# Minibinder variants against a Thoeris anti-defense 2-like protein

## The target surface

The binder covered a patch of the Thoeris anti-defense 2-like domain-containing protein where the two ends of the target chain lie together. One side was formed by the N-terminal segment and a helix bearing a tryptophan, with lysines near its end. The other was formed by the C-terminal strand and a terminal proline.

Target sequence: MIKQDFGWAVNAIKKGKKATRSVWDDKDTFIFLVPGSSFSVNDSPLSNVYPQGTKIDYTPHIDMKTGGGPVTPWSPKQVDLLAEDWELVP

Starting minibinder, 91 residues: SDEEMRASLREIRDILEELVSSTPRSQPANDDVVMAYSLVRYAIARGGEKARELVREGIEALETAAVEAGGDEELRRRIEEIIELLRRLLQ

Predicted structure:
């Protein structure tokens, strides 16, 4: 049996794919990579927190789309890190 | 025809499965060979224009795998043969 573990899933999302776990049993629930960006603070609301001209590096992160619900930042739990039931959502 | 396409994809899936089995997990190309295997399996399941889309994605994964194979000329040759088989299906 071919293992599709979390390391494989991370490679997949770095390539722009959507990854899910078989145990989630929901094709509309998946993780994906959001690329980072760099910009300078110009306007509200960020100018309320930082001086204008401050350089911000918004680092890459992983989000989860949940079923028919929201997209939220996602971090793996131990169970996800050790899982071997990762799949693509084509 | 869809059925001819599926039959060919099943043959390619079996070749990919054999390649994955002979490629160590530590080989840099391994993850993208497994990706192509997964994409070909989905292409068989979906059929039609979606299958062609998935085959194109599988080819892209294998092109990356061929580069990642590095100095492993045998692996690179095997990957390139599979790329050709998939390309013929799209013609």
């Amino acid at each position: 049996m071919i293992k599709q573990d979390f390391g494989w899933a991370v490679n997949a999302i770095k390539k722009g794919k959507k990854a899910t776990r078989s145990v989630w049993d929901d094709k509309d629930t998946f993780i994906f990579l959001v690329p980072g960006s760099s910009f300078s603070v110009n306007d509200s609301p960020l100018s309320n927190v930082y001086p204008q001209g401050t350089k911000i590096d918004y680092t890459p992160h992983i989000d989860m789309k949940t079923g028919g619900g929201p997209v939220t930042p996602w971090s793996p739990k131990q169970v996800d890190l050790l899982a071997e039931d990762w799949e693509l959502v084509p | 025809s869809d059925e001819e396409m599926r039959a060919s994809l099943r043959e390619i899936r079996d070749i990919l499965e054999e390649l994955v089995s002979s490629t160590p997990r530590s080989q840099p190309a391994n993850d993208d060979v497994v990706m192509a295997y997964s994409l070909v399996r989905y292409a068989i399941a979906r059929g039609g224009e979606k299958a062609r889309e998935l085959v194109r994605e599988g080819i892209e994964a294998l092109e990356t795998a061929a580069v990642e194979a590095g100095g492993d000329e045998e692996l690179r040759r095997r990957i390139e043969e599979i790329i050709e088989l998939l390309r013929r299906l799209l013609q």

All structures and effects described here were predicted by computation, and none was tested in the laboratory.

In the starting model, helix 2 of the binder lay across this patch, from target Trp8 to target Pro90, supported by helices 1 and 3 and the loop before helix 2. Each round made one mutation in the current lead, meaning the best design up to that point.

## Helix 2 and the loop before it

In round 1 of the computational screen, Asp31Trp was predicted to weaken binding greatly. Binder Asp31, early in helix 2, had rested against target Trp8 and Asn11 and made a backbone hydrogen bond to Trp8. With tryptophan there, the binder could not be placed reliably, possibly because the indole was too large to fit beside the target helix. The starting design remained the current lead.

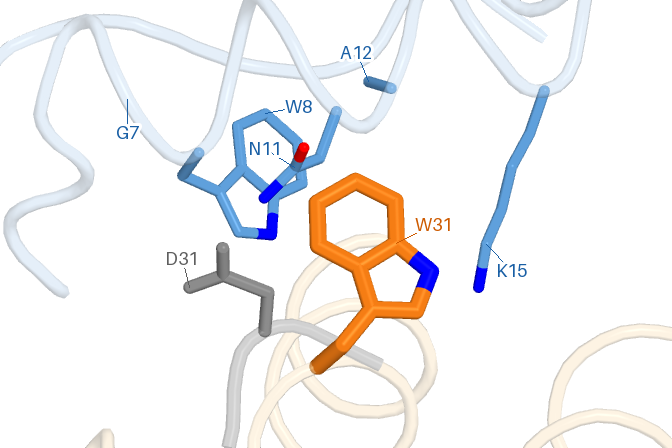
Binder mutation Asp31Trp beside target Trp8, Asn11, Ala12 and Lys15, with the old side chain in gray, the new one in orange and target residues in blue. In every panel, a dashed line is a polar contact in that particular model; the description keeps to bonds found in a majority of the models.

Applied to the starting binder in round 2, Asp31Ile was predicted to be highly beneficial for binding. The isoleucine gave up the backbone hydrogen bond but lay against target Ala12, Lys15 and Lys17 as well as Trp8 and Asn11. A compact hydrophobic group probably suited this surface of ring, methyl group and lysine stems better than a carboxylate, which is costly to remove from water.

The pose also shifted. Binder Arg25 came against target Trp8, binder Asn30 hydrogen bonded to the same tryptophan, and binder Asp32 traded a hydrogen bond to target Asn11 for a salt bridge with Lys17. Binder Val34 and Met35 lost touch with target Ile2 and Ala12, respectively. Asp31Ile was carried forward in the current lead.

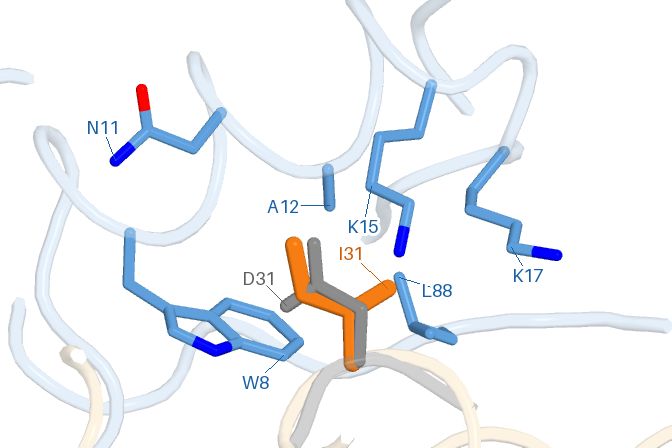
Asp31Ile among target Trp8, Asn11, Ala12, Lys15 and Lys17, with the old binder laid onto the new pose.

Arg25Met, in round 3, weakened predicted binding. From the binder's loop, Arg25 had formed a salt bridge with target Asp5, hydrogen bonded to the backbone of Lys3 and leaned on Trp8. Methionine kept only the contact with Trp8, which suggested that it could stand in for the arginine's aliphatic stem but not for its charged tip. Arginine was retained.

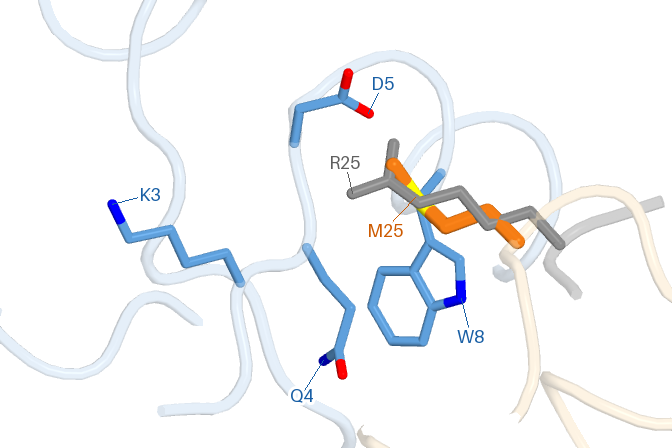
Arg25Met beside target Lys3, Gln4, Asp5 and Trp8.

Round 4 put Met35Arg on the binder, and computed affinity fell far below that of the current lead. Met35, in the middle of helix 2, had sat against target Leu88 and Pro90, whereas the variant gave no dependable model of the complex. A charged group was probably a poor match for that nonpolar surface, and nearby target Lys17 may have repelled it. The mutation was dropped.

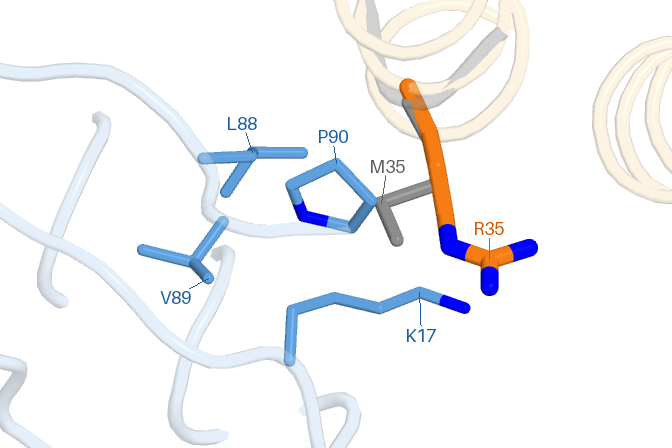
Met35Arg facing target Lys17, Leu88, Val89 and Pro90.

## The polar rim and the middle of helix 2

The Glu68Gln variant of round 5 was expected to bind much less avidly than the current lead. Glu68, on binder helix 3, had made a salt bridge with target Lys15, and with glutamine the binding mode became uncertain. Because glutamine has nearly the same shape as glutamate, the missing negative charge was the likeliest cause. Glu68 stayed.

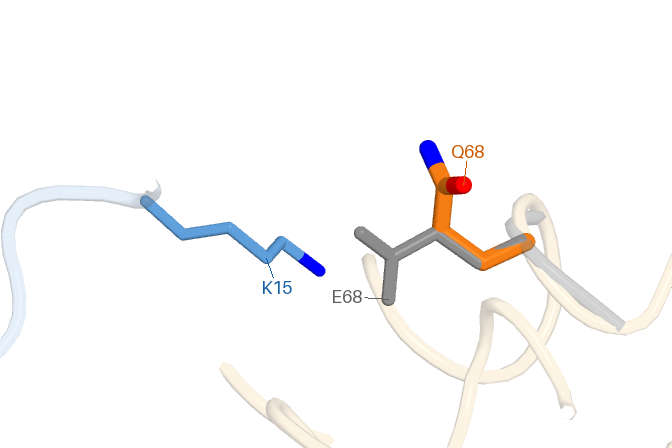
Glu68Gln near target Lys15, with the variant laid onto the earlier design's pose.

In round 6, the screen predicted that Arg25Leu would weaken binding severely. Leucine could not reproduce the loop arginine's polar bonds to target Asp5 and the Lys3 backbone, and no trustworthy pose emerged. Being shorter and less flexible than methionine, it may also have struggled to reach target Trp8. The current lead was unchanged.

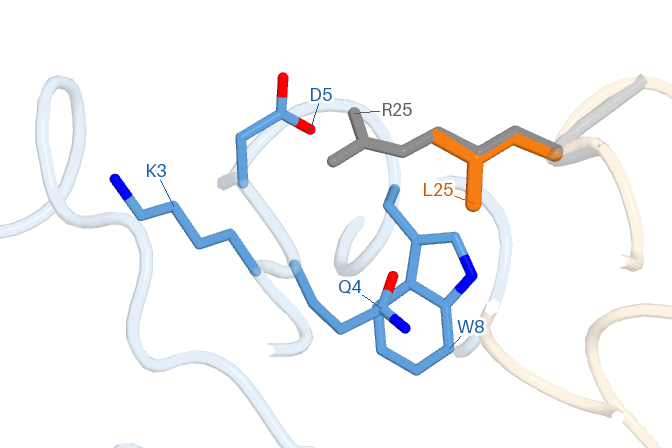
Arg25Leu near target Lys3, Asp5 and Trp8, with the variant overlaid on the earlier design's pose.

Applied in round 7, Met35Tyr was predicted to be roughly neutral for binding. Tyrosine preserved the methionine's contacts with target Leu88 and Pro90 and also reached Lys17. Elsewhere, binder Pro28 gained a backbone hydrogen bond to target Lys15, while binder Glu17 drew away from target Ile2 and binder Ser38 from target Leu88. The site appeared to have room for a large uncharged side chain, with gains and losses perhaps cancelling. Methionine remained in the current lead.

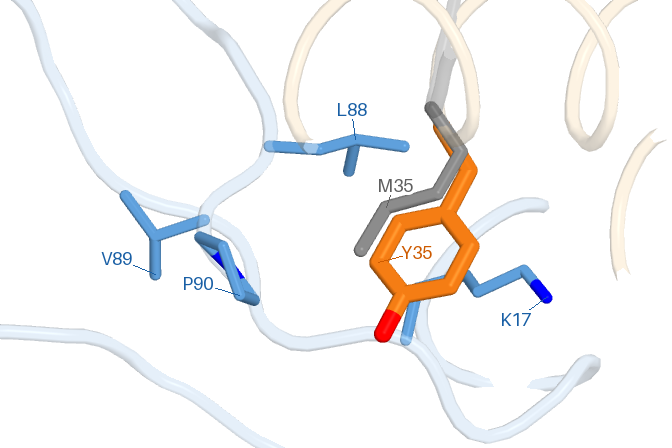
Met35Tyr facing target Lys17, Leu88, Val89 and Pro90.

Pro28Tyr, in round 8, sharply weakened modelled binding. This binder loop proline had only grazed target Lys15, and the variant had no well-defined position on the target, so the contacts did not explain the loss. Proline restricts the backbone and may have held the loop in shape, or the tyrosine may simply have lacked room. The mutation was not kept.

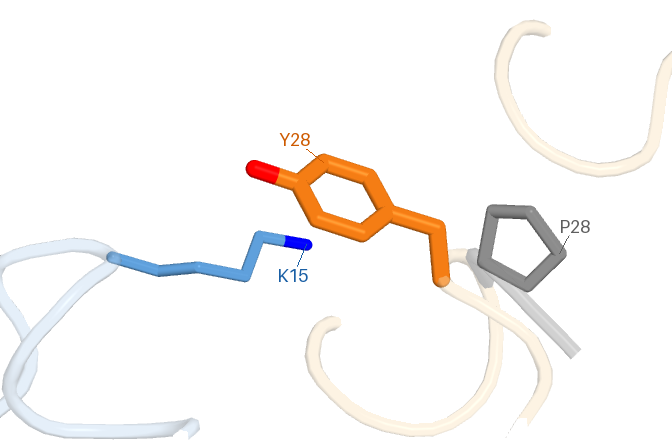
Pro28Tyr near target Lys15, with the variant placed in the earlier design's pose.

Round 9 introduced Arg25Thr, and predicted affinity decreased steeply relative to the current lead. The complex could not be modelled with any certainty. Threonine is polar, but it is short and uncharged, so its hydroxyl was presumably no substitute for an arginine that spanned target Lys3, Asp5 and Trp8. The variant was set aside.

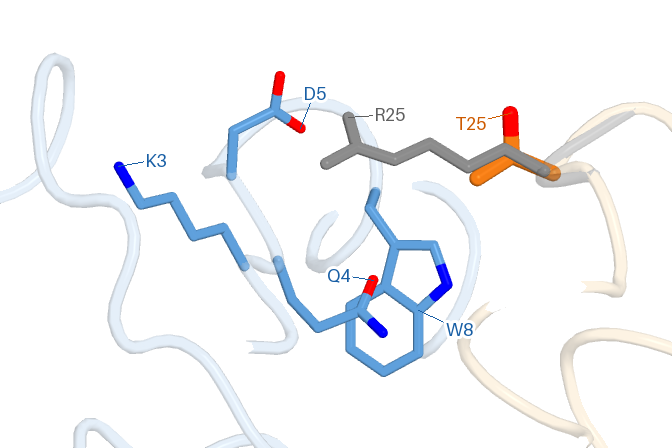
Arg25Thr near target Lys3, Asp5 and Trp8, with the variant superimposed on the earlier design's pose.

## The two ends of helix 2 and the adjoining loop

The Tyr42Thr variant of round 10 was predicted to bind far less avidly than the current lead. Tyr42, late in binder helix 2, had covered target Lys27, Val89 and Pro90, whereas threonine reached only Pro90. The neighbouring salt bridge between binder Arg41 and target Glu87 also disappeared. The broad ring seemed both to supply packing and to steady this end of the helix, and Tyr42 was retained.

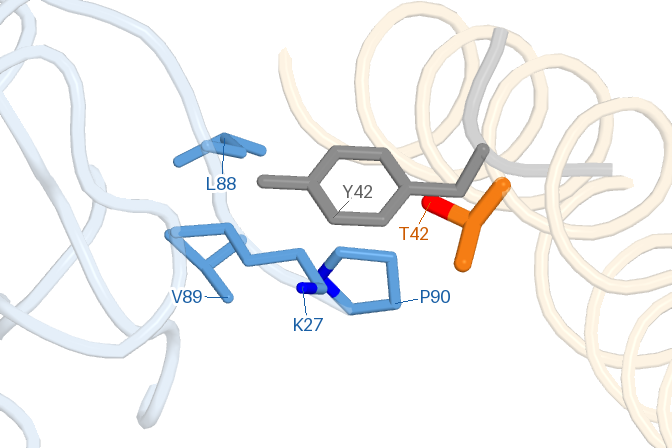
Tyr42Thr beside target Lys27, Leu88, Val89 and Pro90.

In round 11 of the screen, Arg25Ile was predicted to weaken binding greatly, and it was discarded. No reliable bound arrangement was found. Like the other replacements at this loop position, isoleucine had no charge to offer target Asp5 and no side-chain donor for the Lys3 backbone. Its short, branched shape may explain why it fared more like leucine and threonine than like methionine.

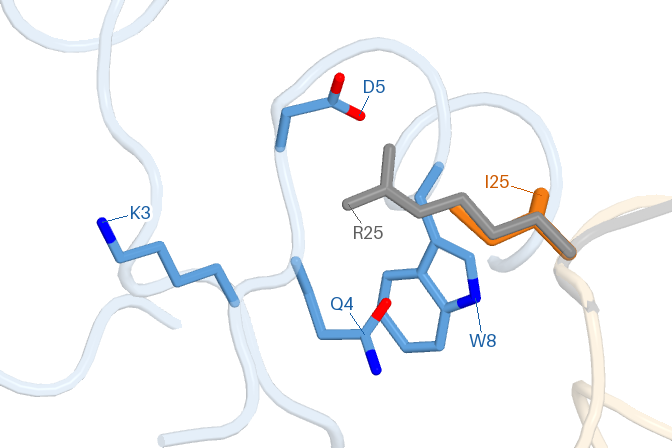
Arg25Ile near target Lys3, Asp5 and Trp8, with the variant laid onto the earlier design's pose.

Applied to the current lead in round 12, Ile31Leu was predicted to be detrimental to binding. Leucine still met target Trp8, Ala12 and Lys15 but no longer touched Asn11 or Lys17. Next door, binder Asp32 lost its salt bridges with target Lys15 and Lys17, and binder Ser38 moved its packing from target Leu88 to Pro90. Since the two side chains are isomers, the result pointed to shape mattering here as well as hydrophobicity. Ile31 stayed.

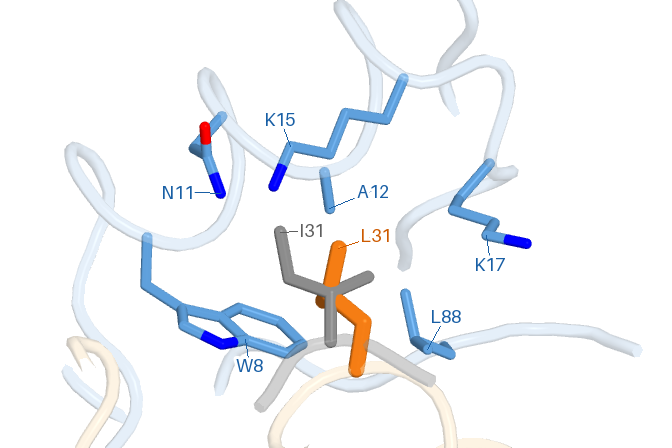
Ile31Leu among target Trp8, Asn11, Ala12, Lys15 and Lys17.

Tyr42Gln, in round 13, weakened computed binding by a wide margin. The tyrosine's contacts with target Lys27, Val89 and Pro90 gave way to a model too uncertain to interpret. Glutamine is longer than threonine, but its flexible, polar chain probably could not replace an aromatic face either. It was not adopted.

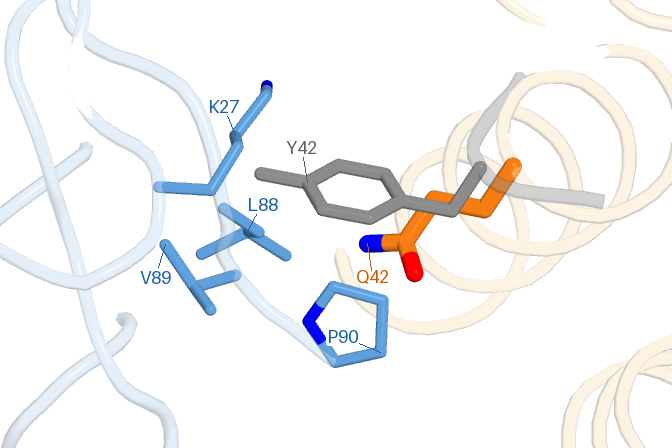
Tyr42Gln beside target Lys27, Leu88, Val89 and Pro90.

## Around the target's C-terminal strand

Round 14 placed Arg41Lys on the binder, and predicted affinity about matched that of the current lead. From helix 2, lysine formed the same salt bridge with target Glu87 that arginine had, and binder Val34 picked up a contact with target Gln4. Either long, positively charged side chain appeared to serve. With no clear gain, Arg41 was kept.

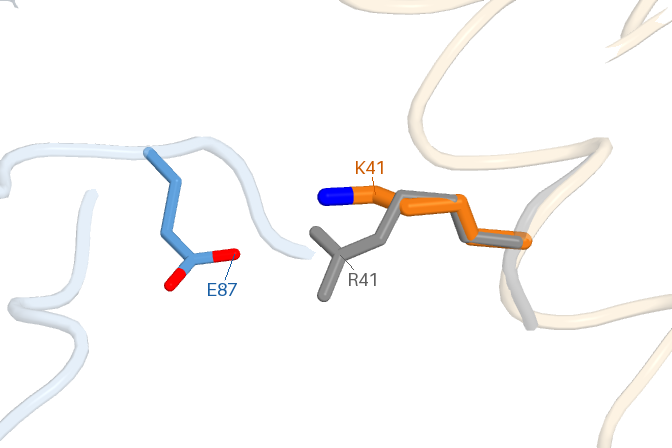
Arg41Lys opposite target Glu87.

The Glu57Tyr variant of round 15 was expected to bind much less avidly than the current lead. Glu57, on binder helix 3, had paired with target Lys17 in the starting design but had no persistent target contact in the current lead. The variant could not be positioned convincingly, and the contacts offered no explanation. Lost negative charge and added bulk were both possible causes. Glu57 remained.

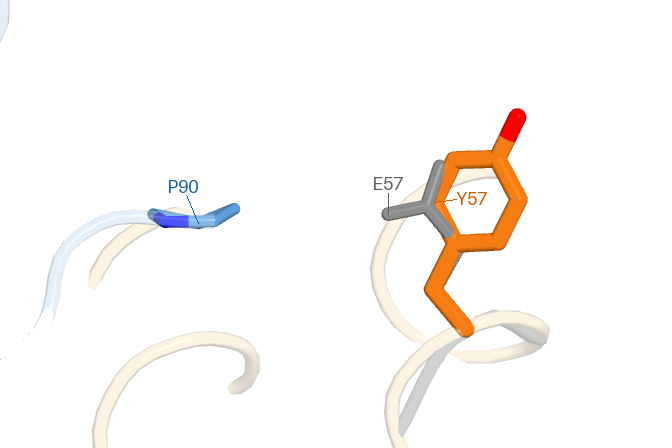
Glu57Tyr with target Pro90, the variant overlaid on the earlier design's pose.

In round 16, the screen predicted that Arg41His would weaken binding severely. Where the binder's arginine had paired with target Glu87, histidine left the whole pose in doubt. Histidine is shorter than arginine or lysine and mostly uncharged at neutral pH, so it probably could not sustain the salt bridge. The mutation was rejected.

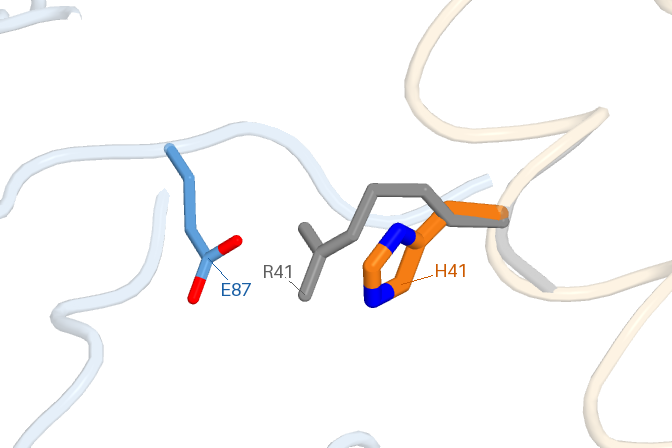
Arg41His opposite target Glu87.

Applied in round 17, Leu39Ala was predicted to be beneficial for binding. Leucine and alanine at this helix 2 position both touched target Pro90, so the contacts alone did not account for the gain. The smaller side chain may have let the helix settle more comfortably against the proline ring. Leu39Ala was carried forward.

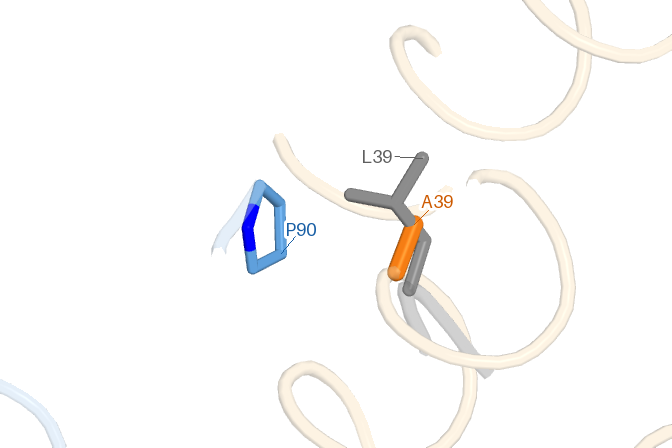
Leu39Ala beside target Pro90.

## The whole interface

The best design overall combined Asp31Ile and Leu39Ala. It was predicted to bind far better than the starting design, and its interface was modelled with confidence.

Final sequence: SDEEMRASLREIRDILEELVSSTPRSQPANIDVVMAYSAVRYAIARGGEKARELVREGIEALETAAVEAGGDEELRRRIEEIIELLRRLLQ

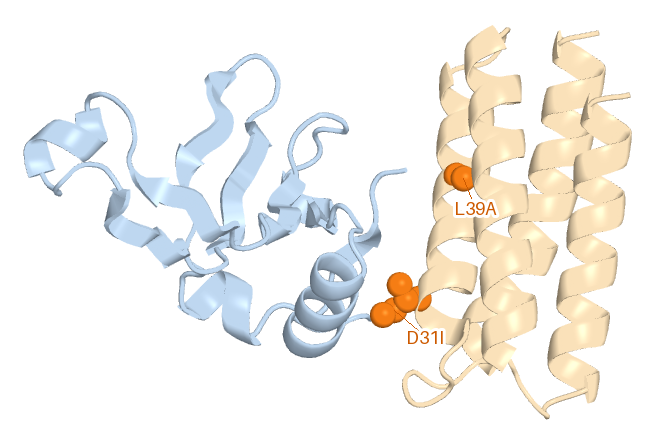
The final complex, with the target in pale blue, the binder in pale orange and the changed binder side chains, Ile31 and Ala39, as orange spheres.

## What this target wants from a binder

The predictions favored a largely nonpolar face on binder helix 2. Position 31 did best with isoleucine, fitted against target Trp8, Ala12 and their neighbours. Position 35 accepted methionine or tyrosine over target Leu88 and Pro90. Around that proline, the models preferred a small alanine at binder position 39 and a broad tyrosine ring at position 42.

Around this core, they favored complementary charges: binder Arg25 for target Asp5, arginine or lysine at binder position 41 for target Glu87, and binder Glu68 for target Lys15. Binder Asp32 also paired with target Lys15 and Lys17, although it was never varied.

The predictions argued against aspartate, tryptophan or even leucine at binder position 31, arginine at 35, and smaller polar residues at 42. They also disfavored every uncharged replacement tried at positions 25, 41 and 68. Tyrosine in place of binder Pro28 or Glu57 was heavily penalized too, so a residue with little direct contact was not necessarily free to change.